Target, an HTH HARE-type domain-containing protein: MVKSPEPSIEPGIHSSKVTERINATALELLKKHANGLRWSELVSMIMDSDPAFHPKTVNGCVWKLVEKYPDRVYKPSKGIFRLLEYK

Starting antibody Fv, numbered sequentially along each chain: VH: QVQLVQSGAEVKKPGASVKVSCKASGYTSTKAVVHWVRQAPGQGLEWMGRIYLDVGIIKYAPRLQDRVTMTRDTSTSTVYMELSSLRSEDTAVYYCARSQLGLIGMEYWGQGTTVTVSS VL: DVVMTQSPLSLPVTLGQPASISCKSSQSLQDFEGISLLNWFQQRPGQSPRRLIYEASNRASGVPDRFSGSGSGTDFTLKISRVEAEDVGVYYCMQDLQAPLTFGQGTRLEIK

A model of the two together, with the target as the first chain:
């Protein structure tokens, strides 16, 4: 069984609203970048889009993007995220 | 190849504003990020902020966020940085720097714009 | 803010000899994939900065192979295997893990 690393600290009771917003932002950014985005680029753009986002939460969400949206997001290579619709 | 050409030197009084332009020529893609970096005389480099050209997301350095505004004009491949309420310590060379999204190892710098703030 | 500390601040070197510059960050620069987001820039006298190294150890396009970067986490080194006259200038490390992006103080390399 293959298990990806996860952050050691779980978000509080309001984290699902924040994580939904972070995930929506990530998908929208990937939609606008047909050739994909690097991990650091995706995280930076998400962080810059909203001062309410915390770095640990954003990195955790991006880390899980393919797991959460396996029919929409894939990694064409290490460190790069892309929408399947552009494959 | 991309070349970045910045607007000319400026002499300003304290309390005024300055707007520096940075125009890209050659191949231009909106899939880029532009940073602004300044350097006071004899000093090191200070990051001022960045703008993502295709989505318009902007991040300002917290020290400057009350006084700096960054904008873009994609039709002319030009980005602007405006700094208001100028002080003598804002005397510096102001640089724009451009990196392509999704590509590694490419970055271009403008020639720098000297802004002098004196009474 | 991530504090970047360079040493030495002044580095006189004899032509043809190696040079080494240290950069330390106040916190790890590794992203979730283990890539250290540390850059090295060169600024020749009267010129704009130029990126030499990205992601700690990768040379930027057009940078001579006498320049190399190493290190990870918080501790990084830029090396010049044989210093040439055109290498005179100020060298900066920079982190781009988190905003605000921050530079080291600079290291002035001079030919003695």
């Amino acid at each position: 069984m293959v298990k990806s690393p996860e952050p050691s600290i779980e978000p509080g009771i309001h984290s699902s609203k924040v994580t939904e917003r972070i995930n929506a932002t990530a998908l929208e950014l990937l939609k606008k970048h047909a050739n994909g985005l690097r991990w650091s680029e995706l995280v930076s753009m998400i962080m810059d889009s909203d001062p309410a986002f915390h770095p640990k939460t954003v990195n955790g969400c991006v880390w899980k993007l393919v797991e959460k949206y396996p029919d929409r997001v894939y990694k064409p290579s290490k460190g790069i995220f892309r929408l399947l619709e552009y494959k | 190849q991309v070349q970045l050409v910045q607007s000319g030197a400026e002499v300003k009084k304290p309390g005024a504003s300055v707007k520096v332009s940075c125009k890209a020529s050659g191949y231009t893609s909106t899939k880029a990020v532009v940073h602004w970096v300044r350097q006071a005389p004899g000093q090191g480099l200070e990051w001022m902020g960045r703008i993502y050209l295709d989505v318009g997301i902007i991040k300002y350095a917290p020290r400057l966020q009350d006084r700096v505004t960054m904008t873009r004009d994609t039709s002319t491949s030009t980005v602007y940085m405006e700094l208001s309420s100028l002080r003598s310590e804002d005397t510096a060379v102001y640089y724009c720097a451009r990196s392509q999204l999704g590509l590694i190892g490419m970055e271009y710098w403008g020639q720098g714009t000297t802004v002098t703030v004196s009474s | 803010d991530v504090v970047m500390t360079q040493s030495p601040l002044s580095l006189p070197v004899t032509l043809g000899q190696p040079a080494s510059i240290s950069c330390k960050s106040s916190q790890s620069l590794q992203d979730f994939e283990g890539i250290s987001l540390l850059n090295w820039f060169q600024q020749r006298p009267g010129q704009s900065p130029r990126r030499l190294i990205y992601e700690a150890s990768n040379r930027a396009s057009g940078v001579p192979d006498r320049f190399s970067g190493s290190g990870s986490g918080t501790d990084f080194t830029l090396k010049i295997s044989r210093v040439e006259a055109e290498d005179v200038g100020v060298y900066y490390c920079m982190q781009d893990l988190q905003a605000p992006l921050t530079f080291g103080q600079g290291t002035r390399l001079e030919i003695k």

All structures and outcomes described here are model predictions, and none has been measured experimentally.

## Step 1: heavy R50G/light E33R

Heavy R50 forms a salt bridge with target D48, while light E33 pairs with target K75, lies against W39 and K78, and hydrogen-bonds to the G79 backbone. With heavy R50G/light E33R in place, the binder is predicted to greatly underperform the parent sequence, the best design so far. No reliable pose emerges, and the pair is dropped. Either lost salt bridge could be responsible, as could an arginine placed near two lysines.

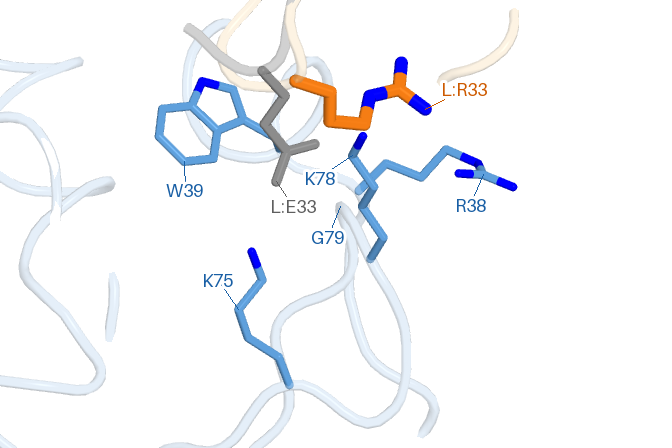
Light E33R is overlaid on the parent pose near target W39, K75 and K78, with the old side chain gray, the new one orange and target residues blue. Each close-up shows one of several predicted models, with close polar atoms joined by dashes; the discussion ignores those that don't recur across predictions.

## Step 2: heavy I58H

Heavy I58 only grazes target D48. For the I58H variant, predicted binding persists essentially unchanged. Histidine makes the same marginal contact, suggesting a peripheral position, and is not kept.

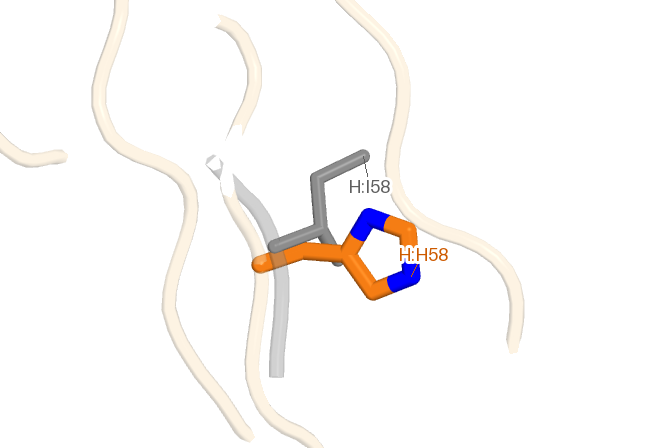
Heavy I58H is shown, with no target residue close enough to draw.

## Step 3: heavy Y52S/light F32Y

Heavy Y52 rests on target M45, and light F32 on target W39 and N59. In silico, the Y52S/F32Y variant's affinity falls far below that of the parent sequence. The complex cannot be modelled with confidence, and both mutations are discarded. The missing heavy-chain ring or the added light-chain hydroxyl may disrupt packing.

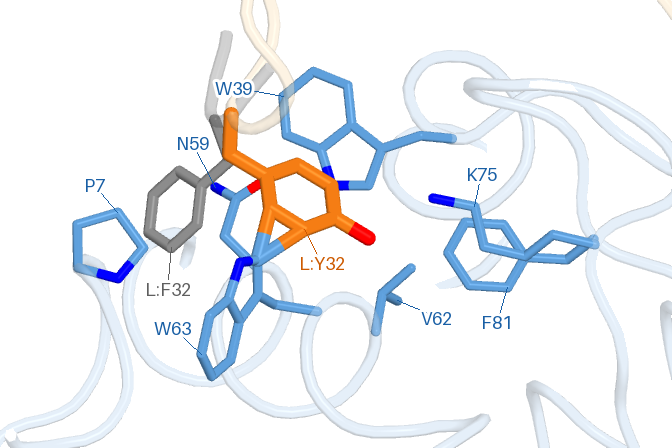
Light F32Y is shown near target W39, N59 and W63.

## Step 4: heavy I57W/E107D

Heavy I57 contacts target M45, D48 and S49, whereas heavy E107 has no stable partner on the target. With I57W/E107D in place, the binder is expected to roughly match the parent sequence, which is retained. Tryptophan reaches target T25 and L29 as well as M45 and S49, and the pose shifts. Heavy R50 and Y52 gain hydrogen bonds to target S44, and heavy K31 pairs with target E41, but CDR-H3 loses contacts with target E41 and R38. These changes plausibly cancel.

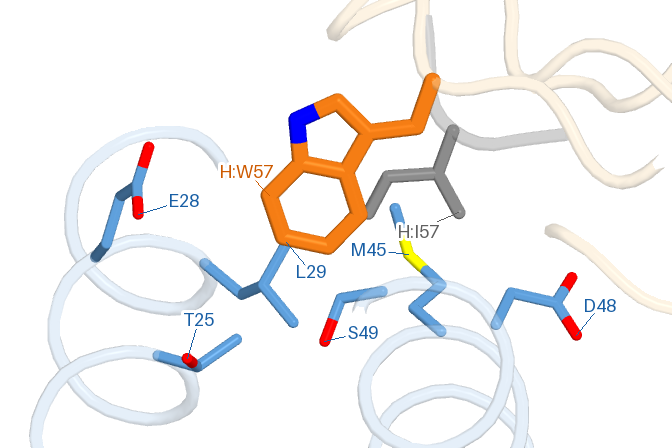
Heavy I57W is shown with target T25, L29, M45 and S49.

## Step 5: light D31E

Light D31 brushes target W39. For the D31E variant, modelled binding stays about level, and the mutation is not adopted. The longer glutamate settles against W39, but light E33 leaves that ring and light F32 leaves target N59, so contacts seem mainly to be redistributed.

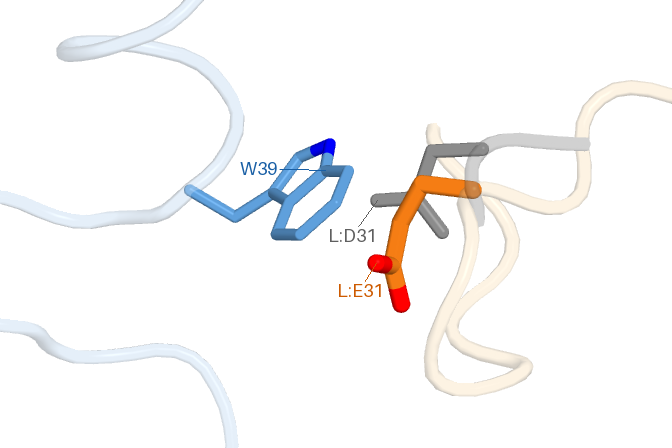
Light D31E is shown beside target W39.

## Step 6: heavy V55Y/Q100N

Heavy V55 lies against target L29 and K32, and heavy Q100 just reaches target E41. The computed affinity of the V55Y/Q100N variant declines relative to the parent sequence, which stands. Tyrosine keeps the valine's contacts and hydrogen-bonds to target E28, while asparagine makes no lasting contact. Heavy D54 loses its hold on target H33, a cost that may outweigh the new bond.

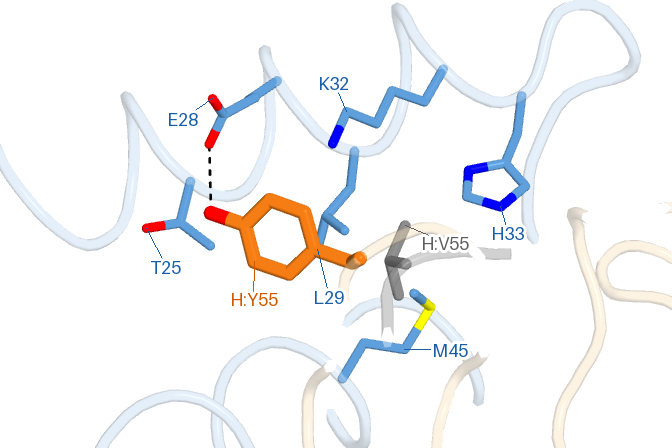
Heavy V55Y is shown with target E28, L29, K32 and H33.

## Step 7: heavy R50Q/D54N

Heavy R50 pairs with target D48, and heavy D54 touches and hydrogen-bonds to target H33. With R50Q/D54N in place, the binder is predicted to fall far short of the parent sequence. The variant has no dependable pose and is dropped. Neutral glutamine cannot reproduce the salt bridge, a plausible cause, although D54N may contribute.

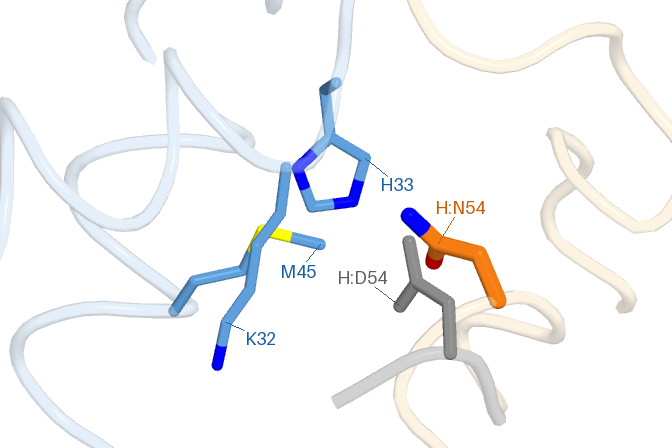
Heavy D54N is shown near target K32, H33 and M45.

## Step 8: heavy L101R/G102R

Heavy L101 rests against target E41, to which the heavy G102 backbone hydrogen-bonds. For the L101R/G102R variant, predicted binding is about the same, and neither mutation is kept. The pose shifts, and neither arginine forms a salt bridge with E41. New contacts from heavy Y52 to target D48 and heavy L103 to target S44 may offset losses at target E41, R38 and K75.

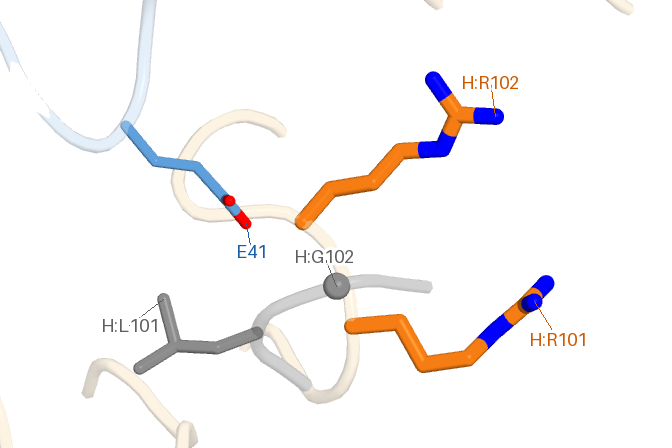
Heavy L101R/G102R is shown near target E41, with the old binder overlaid on the new pose.

## Step 9: heavy I57H

Heavy I57 covers target M45, D48 and S49. In silico, the I57H variant's affinity drops steeply relative to the parent sequence. No credible pose is found, and isoleucine stays. The polar imidazole is probably a poor substitute for hydrocarbon beside the methionine.

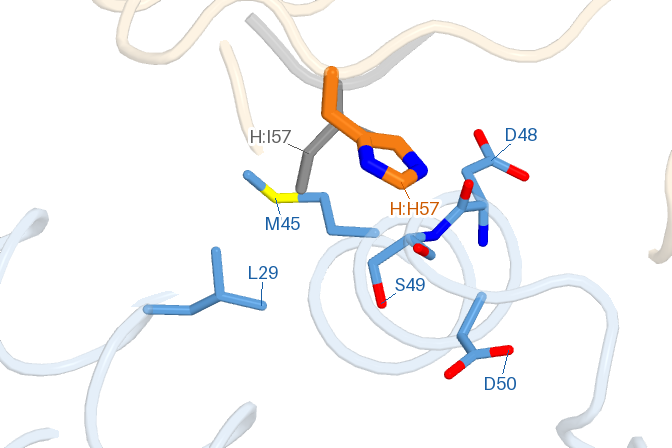
Heavy I57H is overlaid on the parent pose near target M45, D48 and S49.

## Step 10: heavy Y52L

Heavy Y52 sits against target M45. With Y52L in place, the binder is expected to bind far more weakly than the parent sequence. Its placement becomes uncertain, and tyrosine is retained. Hydrophobicity alone seems insufficient here, so the flat ring, its hydroxyl or both probably matter.

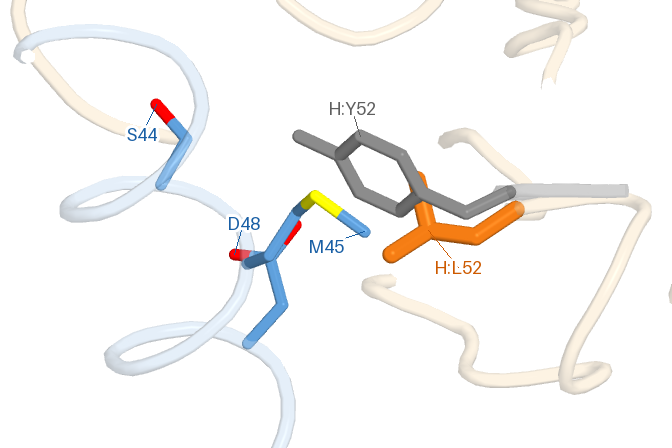
Heavy Y52L is overlaid on the parent pose near target S44, M45 and D48.

## Step 11: heavy I57F

Heavy I57 presents a branched aliphatic side chain to target M45, D48 and S49. For the I57F variant, predicted binding improves greatly, and this becomes the parent sequence. Phenylalanine touches the same residues, while heavy L101 gains contact with target M45 and heavy D54 loses its packing against target H33. The contacts alone do not explain so large a gain, but a flat nonpolar ring may cover this helical surface more closely.

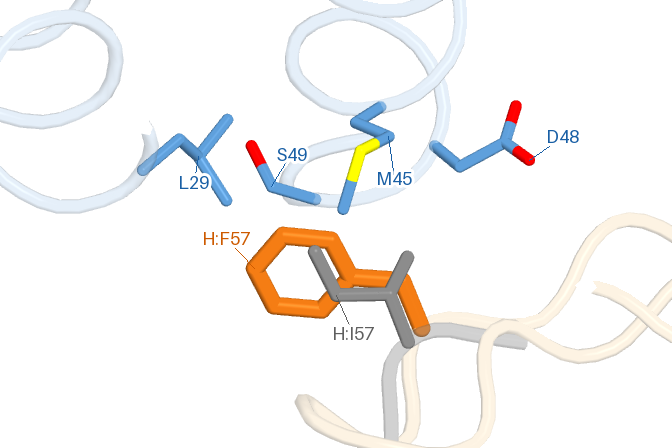
Heavy I57F is shown with target L29, M45, D48 and S49.

## Step 12: heavy R50L

Heavy R50 still forms its salt bridge with target D48. The R50L variant's computed affinity is far below that of the parent sequence. No reliable pose remains, and arginine is kept. This single mutation suggests that the charge pair anchors the interface, consistent with steps 1 and 7.

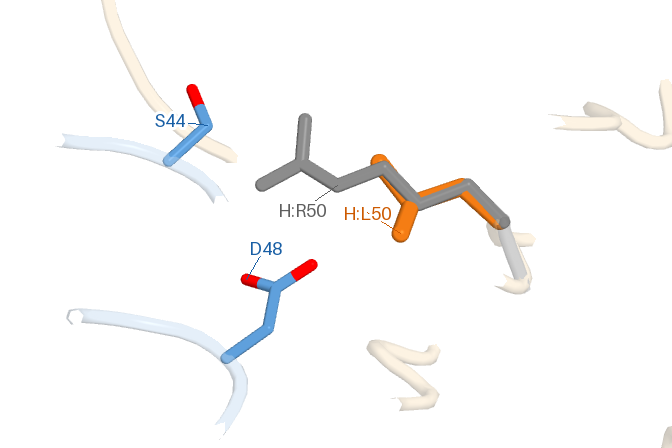
Heavy R50L is overlaid on the parent pose near target S44 and D48.

## Step 13: heavy L103N

Heavy L103 skims target R38 and E41. With L103N in place, the binder is predicted to roughly match the parent sequence, which is left unchanged. Asparagine only grazes E41, so this side chain probably contributes little.

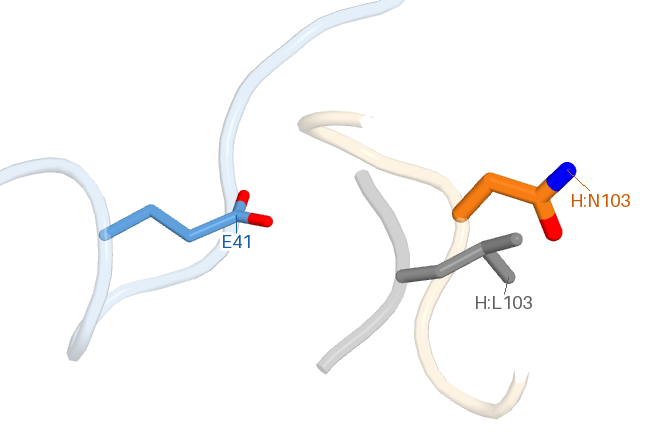
Heavy L103N is shown beside target E41.

## Step 14: heavy R50S/L101I

Heavy R50 pairs with target D48, and heavy L101 contacts target H33, E41 and M45. For the R50S/L101I variant, modelled binding deteriorates sharply. The pose is unresolved, and the pair is discarded. Losing the arginine probably suffices, given step 12, leaving the effect of L101I unknown.

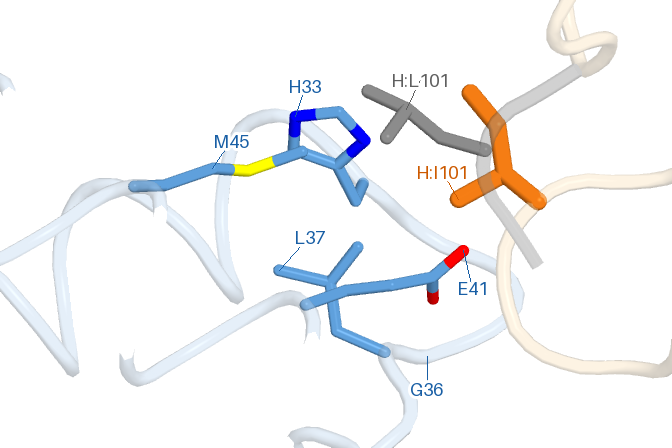
Heavy L101I is shown with target H33, E41 and M45.

## Step 15: light D31E/L97F

Light D31 now lies against target W39, while light L97 makes no consistent target contact. In silico, the D31E/L97F variant's affinity improves over the parent sequence, and both mutations are carried forward. Both new side chains contact W39, and heavy Y52 gains a hydrogen bond to target S44. Because D31E alone is neutral in step 5, the added aromatic contact is the likelier cause, although that step has a different parent and L97F is not tested alone.

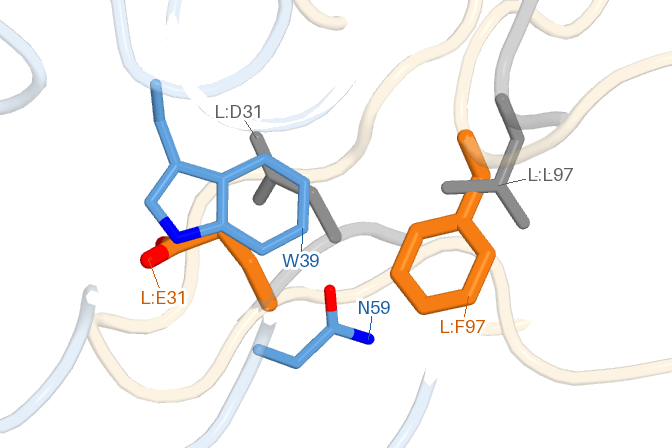
Light D31E/L97F is shown with target W39 and N59.

## Step 16: heavy F57Y

Heavy F57 rests on target M45, D48 and S49. With F57Y in place, the binder is predicted to greatly underperform the parent sequence. No trustworthy pose is obtained, and phenylalanine stays. The only addition is a hydroxyl, which may crowd the site or be buried without a hydrogen-bonding partner.

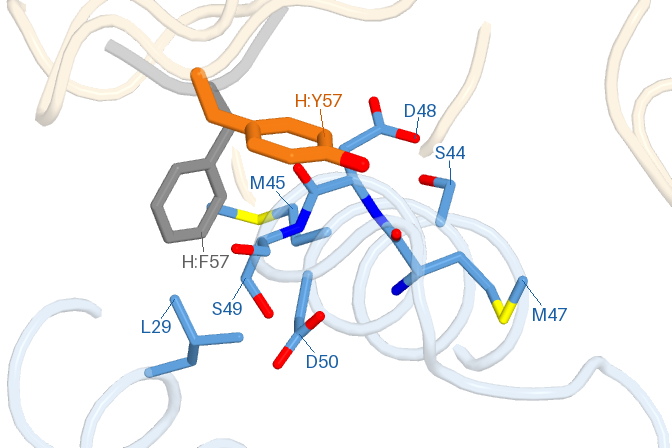
Heavy F57Y is overlaid on the parent pose near target M45, D48 and S49.

## Final design and target preferences

The best design carries heavy I57F and light D31E/L97F, and is predicted to bind far better than the starting Fv.

Final sequence: VH: QVQLVQSGAEVKKPGASVKVSCKASGYTSTKAVVHWVRQAPGQGLEWMGRIYLDVGFIKYAPRLQDRVTMTRDTSTSTVYMELSSLRSEDTAVYYCARSQLGLIGMEYWGQGTTVTVSS VL: DVVMTQSPLSLPVTLGQPASISCKSSQSLQEFEGISLLNWFQQRPGQSPRRLIYEASNRASGVPDRFSGSGSGTDFTLKISRVEAEDVGVYYCMQDFQAPLTFGQGTRLEIK

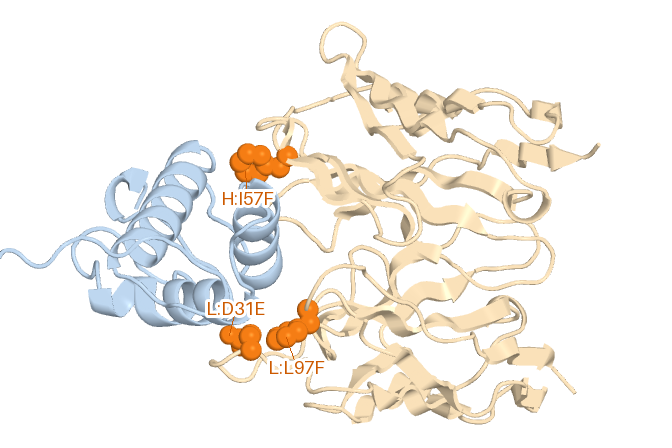
The final complex is shown with the target pale blue, the binder pale orange and the side chains of heavy I57F and light D31E/L97F as orange spheres.

The predictions favor a charge pair flanked by aromatic rings on the target helix bearing S44, M45, D48 and S49. This means arginine at heavy 50 for D48, tyrosine at heavy 52 for M45 and S44, and phenylalanine at heavy 57. Around target W39, they favor light F97 together with light E31. Light E33 pairs with target K75 and heavy D54 hydrogen-bonds to target H33, so both seem worth keeping, though neither is mutated alone.

The predictions disfavor uncharged residues at heavy 50, loss of the tyrosine at heavy 52, and histidine or tyrosine at heavy 57, where the bulkier tryptophan, tested alongside heavy E107D, brings no gain. Heavy 58 and 103 tolerate the polar substitutions tried, and heavy 101 and 102 tolerate arginines, all without predicted benefit.